Mutations in a minibinder against a putative two-component response regulator

The target was a putative two-component response regulator, or possibly one domain of it, from the Rhizobium/Agrobacterium group. Its binding site spanned helices, strands and loops, with patches of hydrophobic surface set among many acidic side chains.

Target sequence: MQPQPQLLVVEDDGLIRLDLVDMVSDLGCFAYEASTADQAVKLLEDKNSITAILTDIDMPGAINGLGLANVAHRRWPHIKVVVISGRYNPAEGILPPGAIFLTKPVSQNSVEKALSDIGLFL

Starting binder, 83 residues: SNYSLEEAEKLAEEFYEAMKKRGLLEKYAKLIAKHFLNNLIHYRPEGVTLKEAVRKYIDYNYRTMPKNREMVEAIAEILRELV

Here is the predicted structure of the unmutated complex.
């Protein structure tokens, strides 16, 4: 898959997720979407072209965005993860290797830098 | 695919205008119309008709936007009238 990076955006609020999808689309990416970690895992099982995940840390359900990052690292170790958080707080949990936090507020510039830092544009 | 990029772009512009006439804020009408177009483009390799692609998008919104049900129903109503 060469012409357009494909990533997964995970956020339970549809309007917030539309903003994130718009940002990554303007950067030349296609975004699959999930509103829960369970939906995200099903998409990862079905779509072998996904190379990165952009997830909000705060999601209702059995696991949050940090939990999703750790599941993805274990099952799909080549997928890189950006976890969006309201505050950088090491006590909230441990990121898997190669994943990064992106601190709110989120902008197109901060999303671009985060995706570049995980190697999406290289 | 059973529709061109130009057909998808035209329908997305009609959708944008219809949302604005129904009172959606400019920001959201722009975001939703762009989201719709990007999905129509993504669906083209599946070989579906434009009407089927619109149905897929409506179903996708119901599945993925449970917290925004009123908005999802409003845009579904608009899209069904356009096709």
């Amino acid at each position: 898959m060469q012409p357009q990076p494909q990533l997964l955006v995970v956020e339970d609020d549809g309007l917030i997720r539309l903003d994130l999808v718009d940002m990554v689309s303007d950067l030349g990416c296609f975004a699959y979407e999930a509103s829960t970690a369970d939906q995200a895992v099903k998409l990862l099982e079905d779509k072998n072209s996904i190379t990165a995940i952009l997830t909000d840390i705060d999601m209702p359900g059995a696991i949050n965005g940090l939990g999703l990052a750790n599941v993805a690292h274990r099952r799909w170790p080549h997928i890189k993860v950006v976890v969006i958080s309201g505050r950088y707080n090491p006590a909230e949990g441990i990121l898997p290797p190669g994943a990064i936090f992106l601190t709110k507020p989120v902008s197109q510039n901060s999303v671009e830098k985060a995706l570049s830092d995980i190697g999406l544009f290289l | 695919s059973n529709y061109s990029l130009e057909e998808a772009e035209k329908l997305a512009e009609e959708f944008y205008e219809a949302m604005k006439k129904r009172g959606l804020l400019e920001k959201y009408a722009k975001l939703i119309a762009k989201h719709f177009l990007n999905n129509l483009i993504h669906y083209r390799p599946e070989g579906v008709t434009l009407k089927e692609a619109v149905r897929k998008y409506i179903d996708y919104n119901y599945r993925t936007m449970p917290k925004n049900r009123e908005m999802v129903e409003a845009i579904a109503e608009i899209l069904r009238e356009l096709v």

All structures and outcomes here came from computational prediction, and none was measured. Each variant was compared with the baseline, meaning the best design up to that point.

At the start, the binder's second helix lay against target L15, L18, D22, F30 and E33, and its K34 formed salt bridges with target D22 and D26. The third helix reached target R17 and E33, the following loop met target D12, G14 and L18, and M71 in the fourth helix rested on target L15.

According to the prediction, L31→F made the binder worse at holding the target. The leucine, in the second helix, had rested against target D22. With phenylalanine the binder could not be placed reliably, so a poor fit for the larger ring was only an inference.

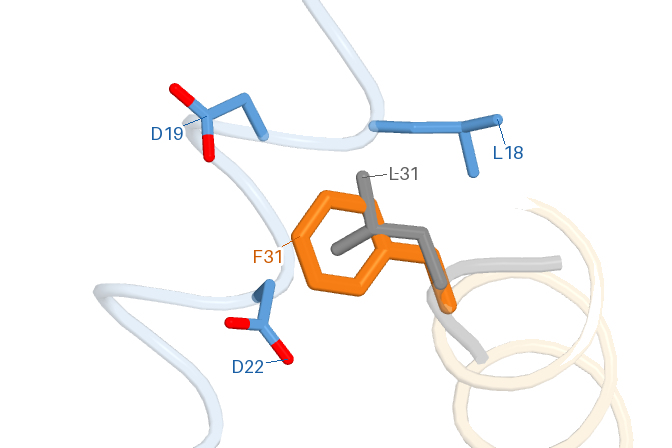
L31→F near target L18, D19 and D22, with the old side chain gray, the new one orange and target residues blue. Here and below, any dashes link polar atoms that lie close in one sampled model; only those that persist from model to model count as bonds in the text.

The L31→H variant was also predicted to bind worse. Histidine put a more polar ring where leucine had met target D22, and again no dependable binding arrangement emerged.

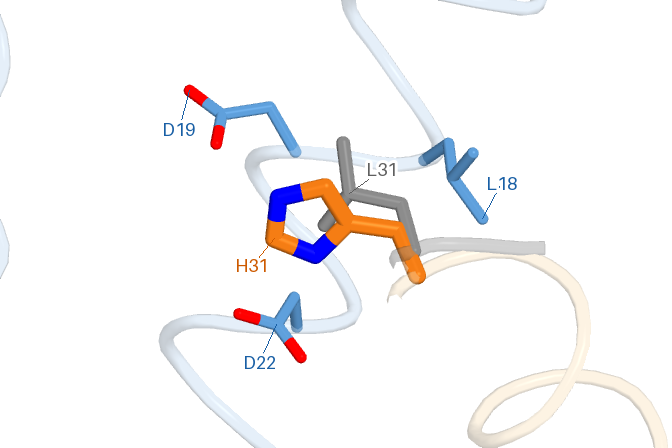
L31→H with target L18, D19 and D22.

Taken on its own, I32→V appeared binding-neutral in the model. Both side chains only grazed target L18 from the second helix, so the missing carbon probably mattered little. Binder M65 lost its contact with target G14, and the baseline stood.

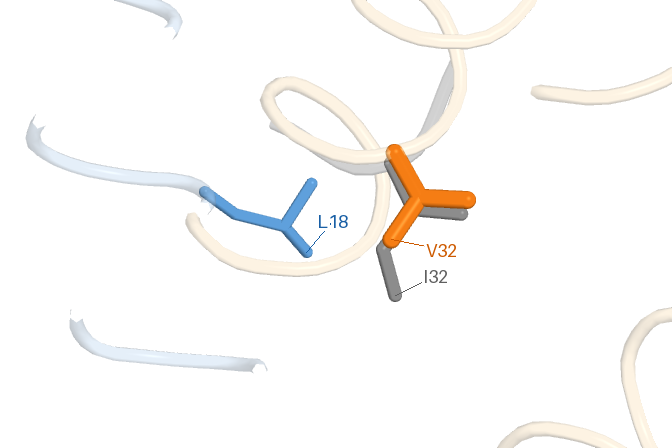
I32→V beside target L18.

With L31→N, the binder was predicted to bind less tightly, and its position on the target became uncertain. Asparagine is polar and close to leucine in size, so bulk alone could not explain the results beside target D22.

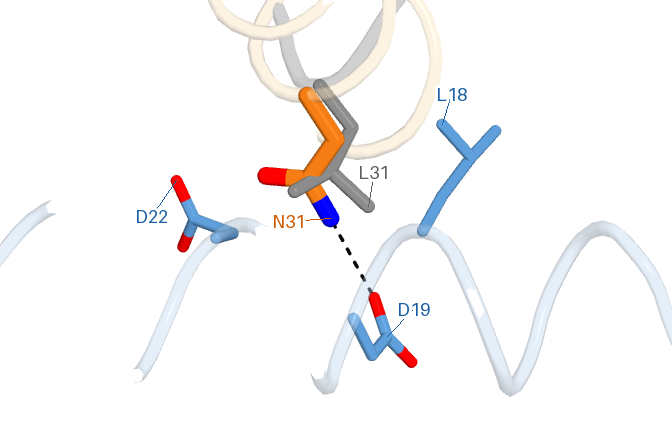
L31→N with target L18, D19 and D22.

In the prediction, H42→E left the binder no better or worse at holding the target, and it was not kept. Glutamate lay against target F30 as histidine had, suggesting that this second-helix contact did not require a ring.

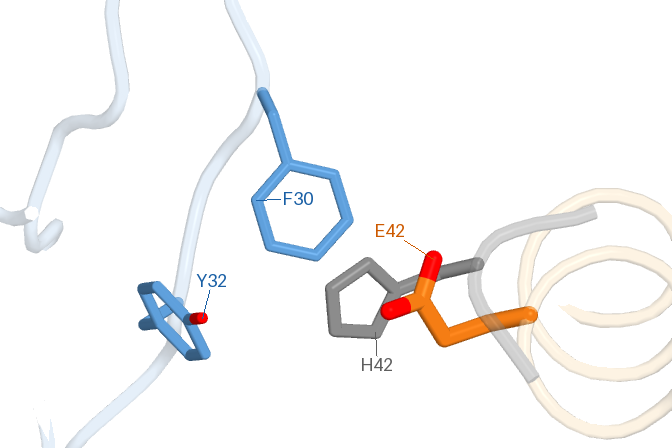
H42→E with target F30 and Y32.

The N68→E variant was predicted to bind far better and became the baseline. In the loop after the third helix, asparagine had hydrogen-bonded to the backbone of target G14. Glutamate kept that bond and also packed against G14, despite bringing its charge near target D13. Glycine leaves the backbone accessible, and the longer side chain may have settled there more snugly. Elsewhere, binder H42 gained a hydrogen bond to target Y32, while binder K34 lost its packing against target D22.

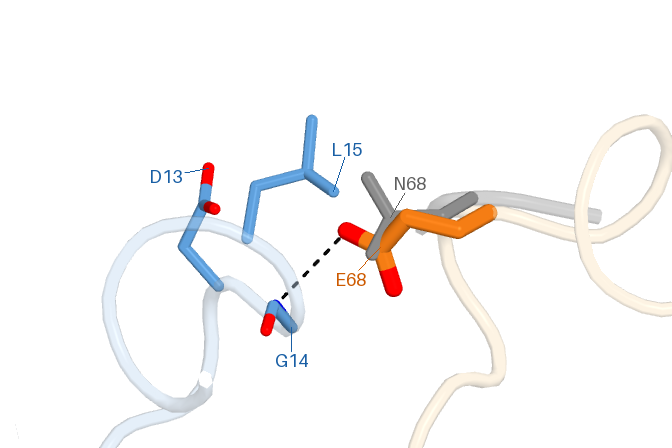
N68→E with target D13, G14 and L15.

By itself, L31→S appeared neutral in the model and was not carried forward. Serine replaced leucine's packing against target D22 with a hydrogen bond and touched target L18. These gains may have offset the contacts that binder M65 lost with target L18 and binder E68 lost with target G14.

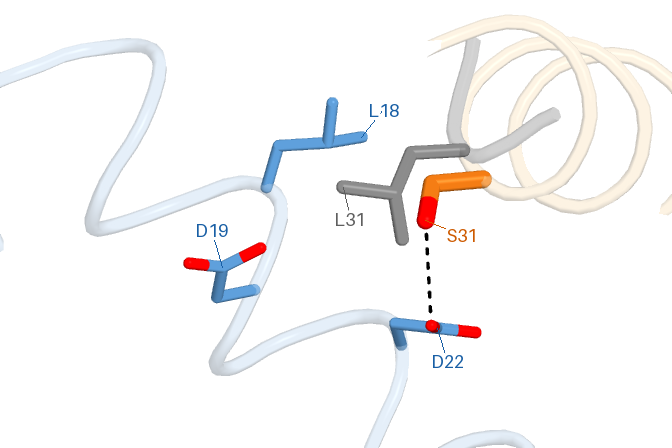
L31→S with target L18, D19 and D22.

With K67→E, the binder was expected to bind far less tightly. This loop lysine had formed a salt bridge with target D12, whereas glutamate found no lasting partner, as would be expected of an acid facing another acid. Its neighbors M65 and E68 also let go of target L18 and G14, respectively, although binder L31 picked up target L18.

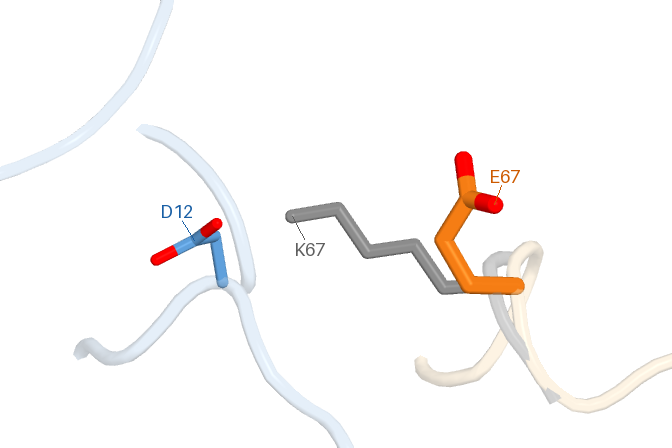
K67→E beside target D12.

According to the prediction, M65→E made the binder much worse at holding the target. The loop methionine had covered target L18. Glutamate formed a salt bridge with target R17 but also approached the acidic target E33, and binder Y60 and E68 lost hydrogen bonds to target E33 and G14. The new bridge and some added packing along the second helix apparently could not repay those costs.

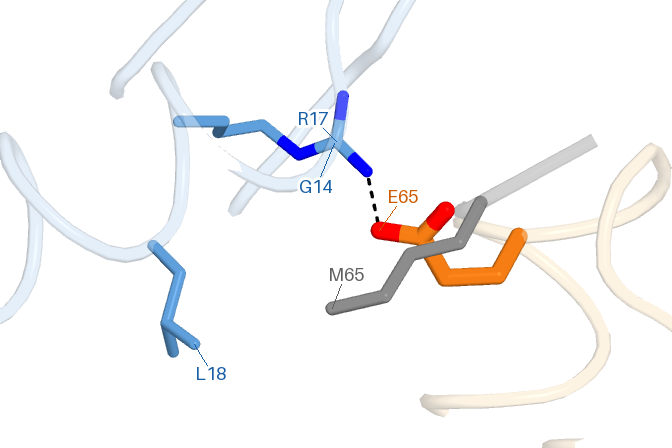
M65→E with target G14, R17 and L18.

The K67→T variant was computed to bind far worse. Short, uncharged threonine only brushed target D12, and no other contacts changed. This suggested that losing the salt bridge was costly even without introducing repulsion.

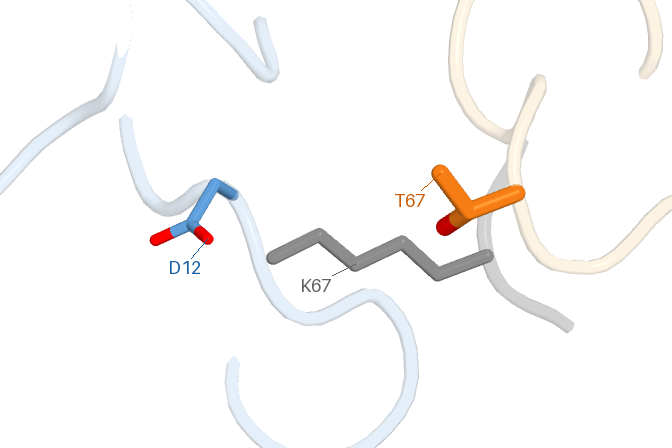
K67→T beside target D12.

Taken alone, Y28→Q appeared to leave predicted binding about the same, and it was not kept. The second-helix tyrosine had leaned on target L15, which glutamine scarcely reached, so that contact seemed dispensable. Binder L31 gained packing with target L18, while binder H35 lost packing with target E33.

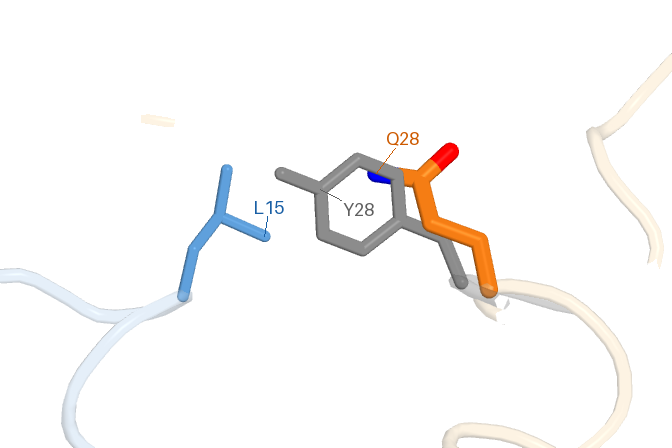
Y28→Q beside target L15.

With H35→E, the binder was predicted to bind much less tightly. From the second helix, histidine had packed against target L18 and E33 and hydrogen-bonded to E33. The variant had no reliable placement, but replacing a hydrogen-bond donor with a carboxylate facing another carboxylate was a plausible cause.

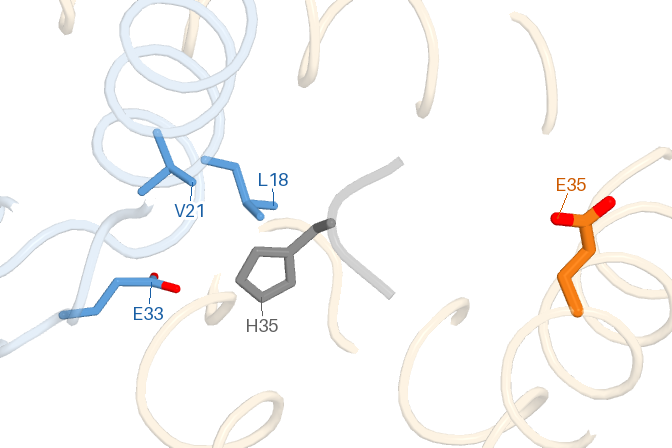
H35→E laid onto the earlier design's pose, with target L18, V21 and E33.

In the model, E68→F made the binder far worse at holding the target. Glutamate had both packed and hydrogen-bonded at target G14, and a phenylalanine side chain cannot supply such a bond. The complex was too uncertain to show what the ring did instead.

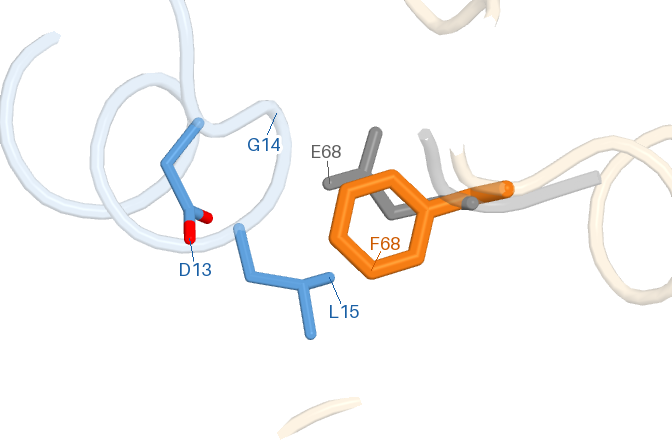
E68→F with target D13, G14 and L15.

The R63→E variant was predicted to bind better, and the mutation joined N68→E in the baseline. Both residues made only glancing contact with target Q39 from the third helix, so the contacts did not explain the gain.

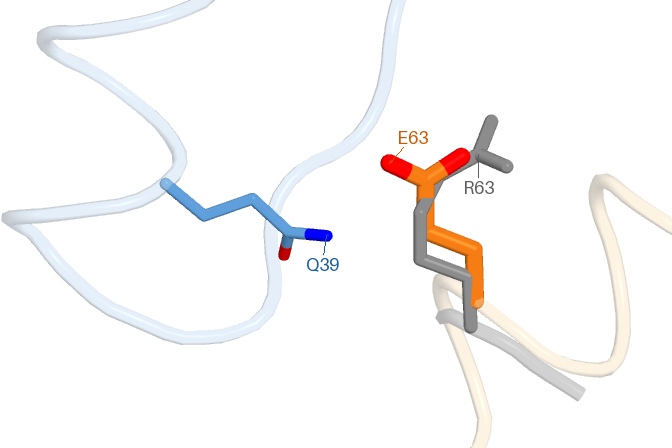
R63→E beside target Q39.

On its own, E68→D appeared to strongly disfavor binding in the prediction. Aspartate has glutamate's charge but is one carbon shorter, and it hardly reached target G14, losing both the hydrogen bond and the packing. Negative charge alone therefore seemed insufficient here, and reach probably mattered.

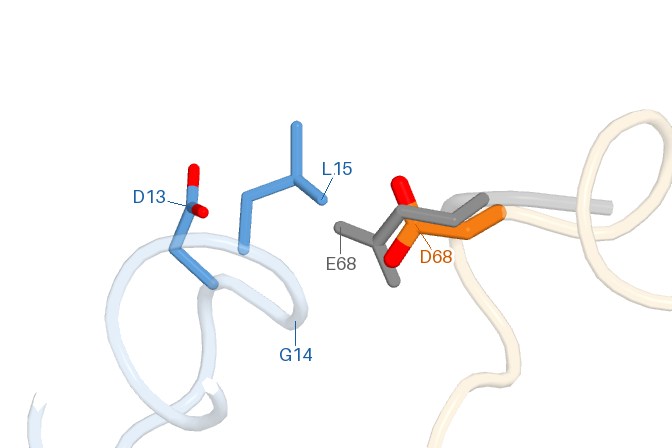
E68→D with target D13, G14 and L15.

With K67→E, now made on the baseline carrying E63, the binder was again predicted to bind far less tightly. The salt bridge to target D12 vanished, binder E68 shifted from target G14 to L15, and binder Y28 lost target L15. A contact gained between binder M65 and target G14 evidently did not compensate.

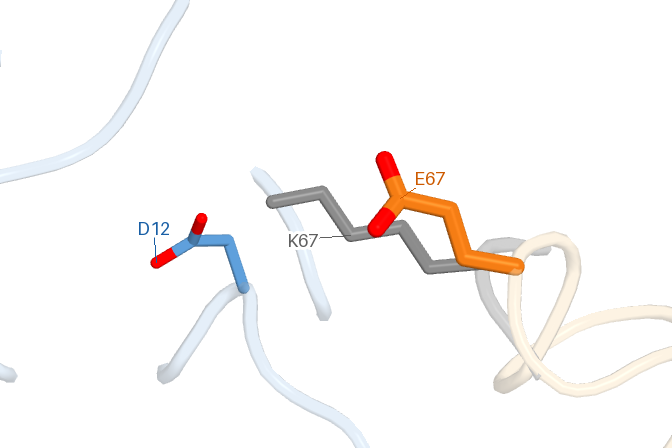
K67→E with target D12.

According to the prediction, Y60→M made the binder better at holding the target, and it entered the baseline. The third-helix tyrosine had packed against target E33 and hydrogen-bonded to its side chain and backbone, whereas methionine only skimmed it. Meanwhile, binder N39 and H42 gained packing with target F30 and Y32, respectively, and binder T64 gained a hydrogen bond to target R17, though binder N38 lost one to target S25. Removing the rigid ring may have let the surrounding interface seat better.

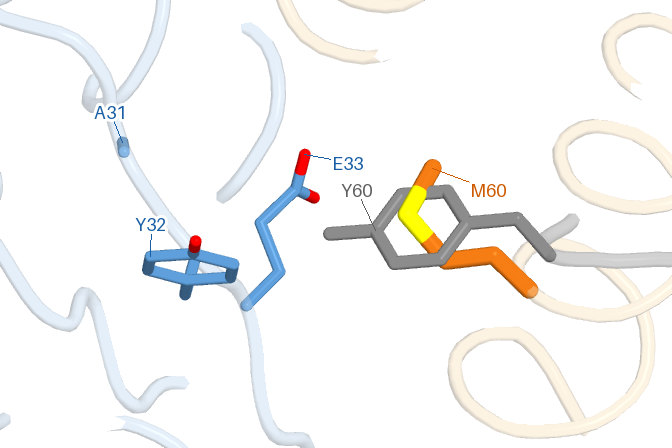
Y60→M with target A31, Y32 and E33.

The E63→T variant was predicted to bind about as well, so the baseline was unchanged. In this setting, both residues hydrogen-bonded to target Q39 through their own backbone, which may explain why they were interchangeable. Binder M65 also gained contact with target L18.

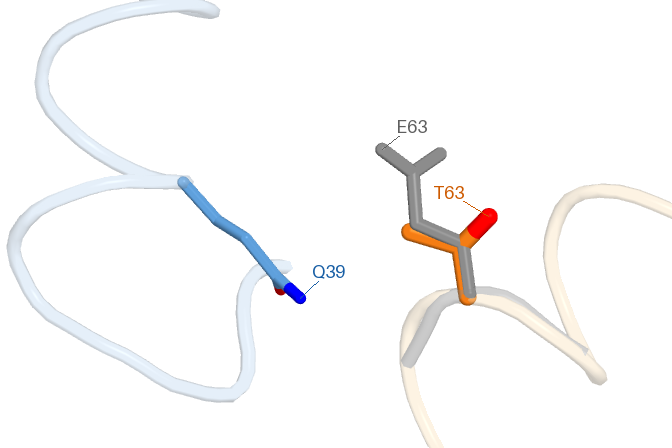
E63→T beside target Q39.

The best design overall carried Y60→M + R63→E + N68→E. Its interface was modelled with confidence, and it was predicted to bind far better than the start.

Final sequence: SNYSLEEAEKLAEEFYEAMKKRGLLEKYAKLIAKHFLNNLIHYRPEGVTLKEAVRKYIDMNYETMPKEREMVEAIAEILRELV

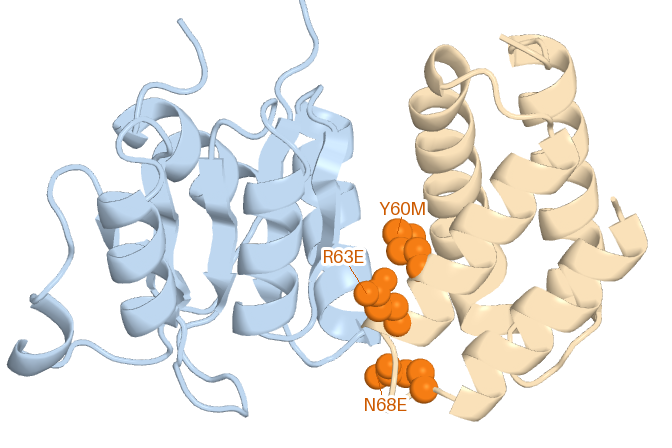
The final complex, with the target pale blue, the binder pale orange and the side chains of Y60→M + R63→E + N68→E as orange spheres.

Taken together, the predictions favored a binder anchored by its second helix and the loop after its third. In the loop, they favored a positive lysine at 67 for target D12, a glutamate at 68 long enough to reach target G14, and hydrophobic methionine over an acid at 65. In the helix, they favored histidine at 35 for target L18 and E33, with leucine or serine at 31 beside target D22. Binder K34, T64 and M71 also contacted the target, but were never varied.

The predictions further preferred flexible methionine to tyrosine at binder position 60, and glutamate to arginine at 63, where threonine served about as well. Positions 28, 32 and 42 tolerated the one substitution tried at each. The choices to avoid were glutamate at 35, 65 or 67, threonine at 67, aspartate or phenylalanine at 68, and phenylalanine, histidine or asparagine at 31. Although the site was acidic, the modelled value of an added negative charge depended on where it sat.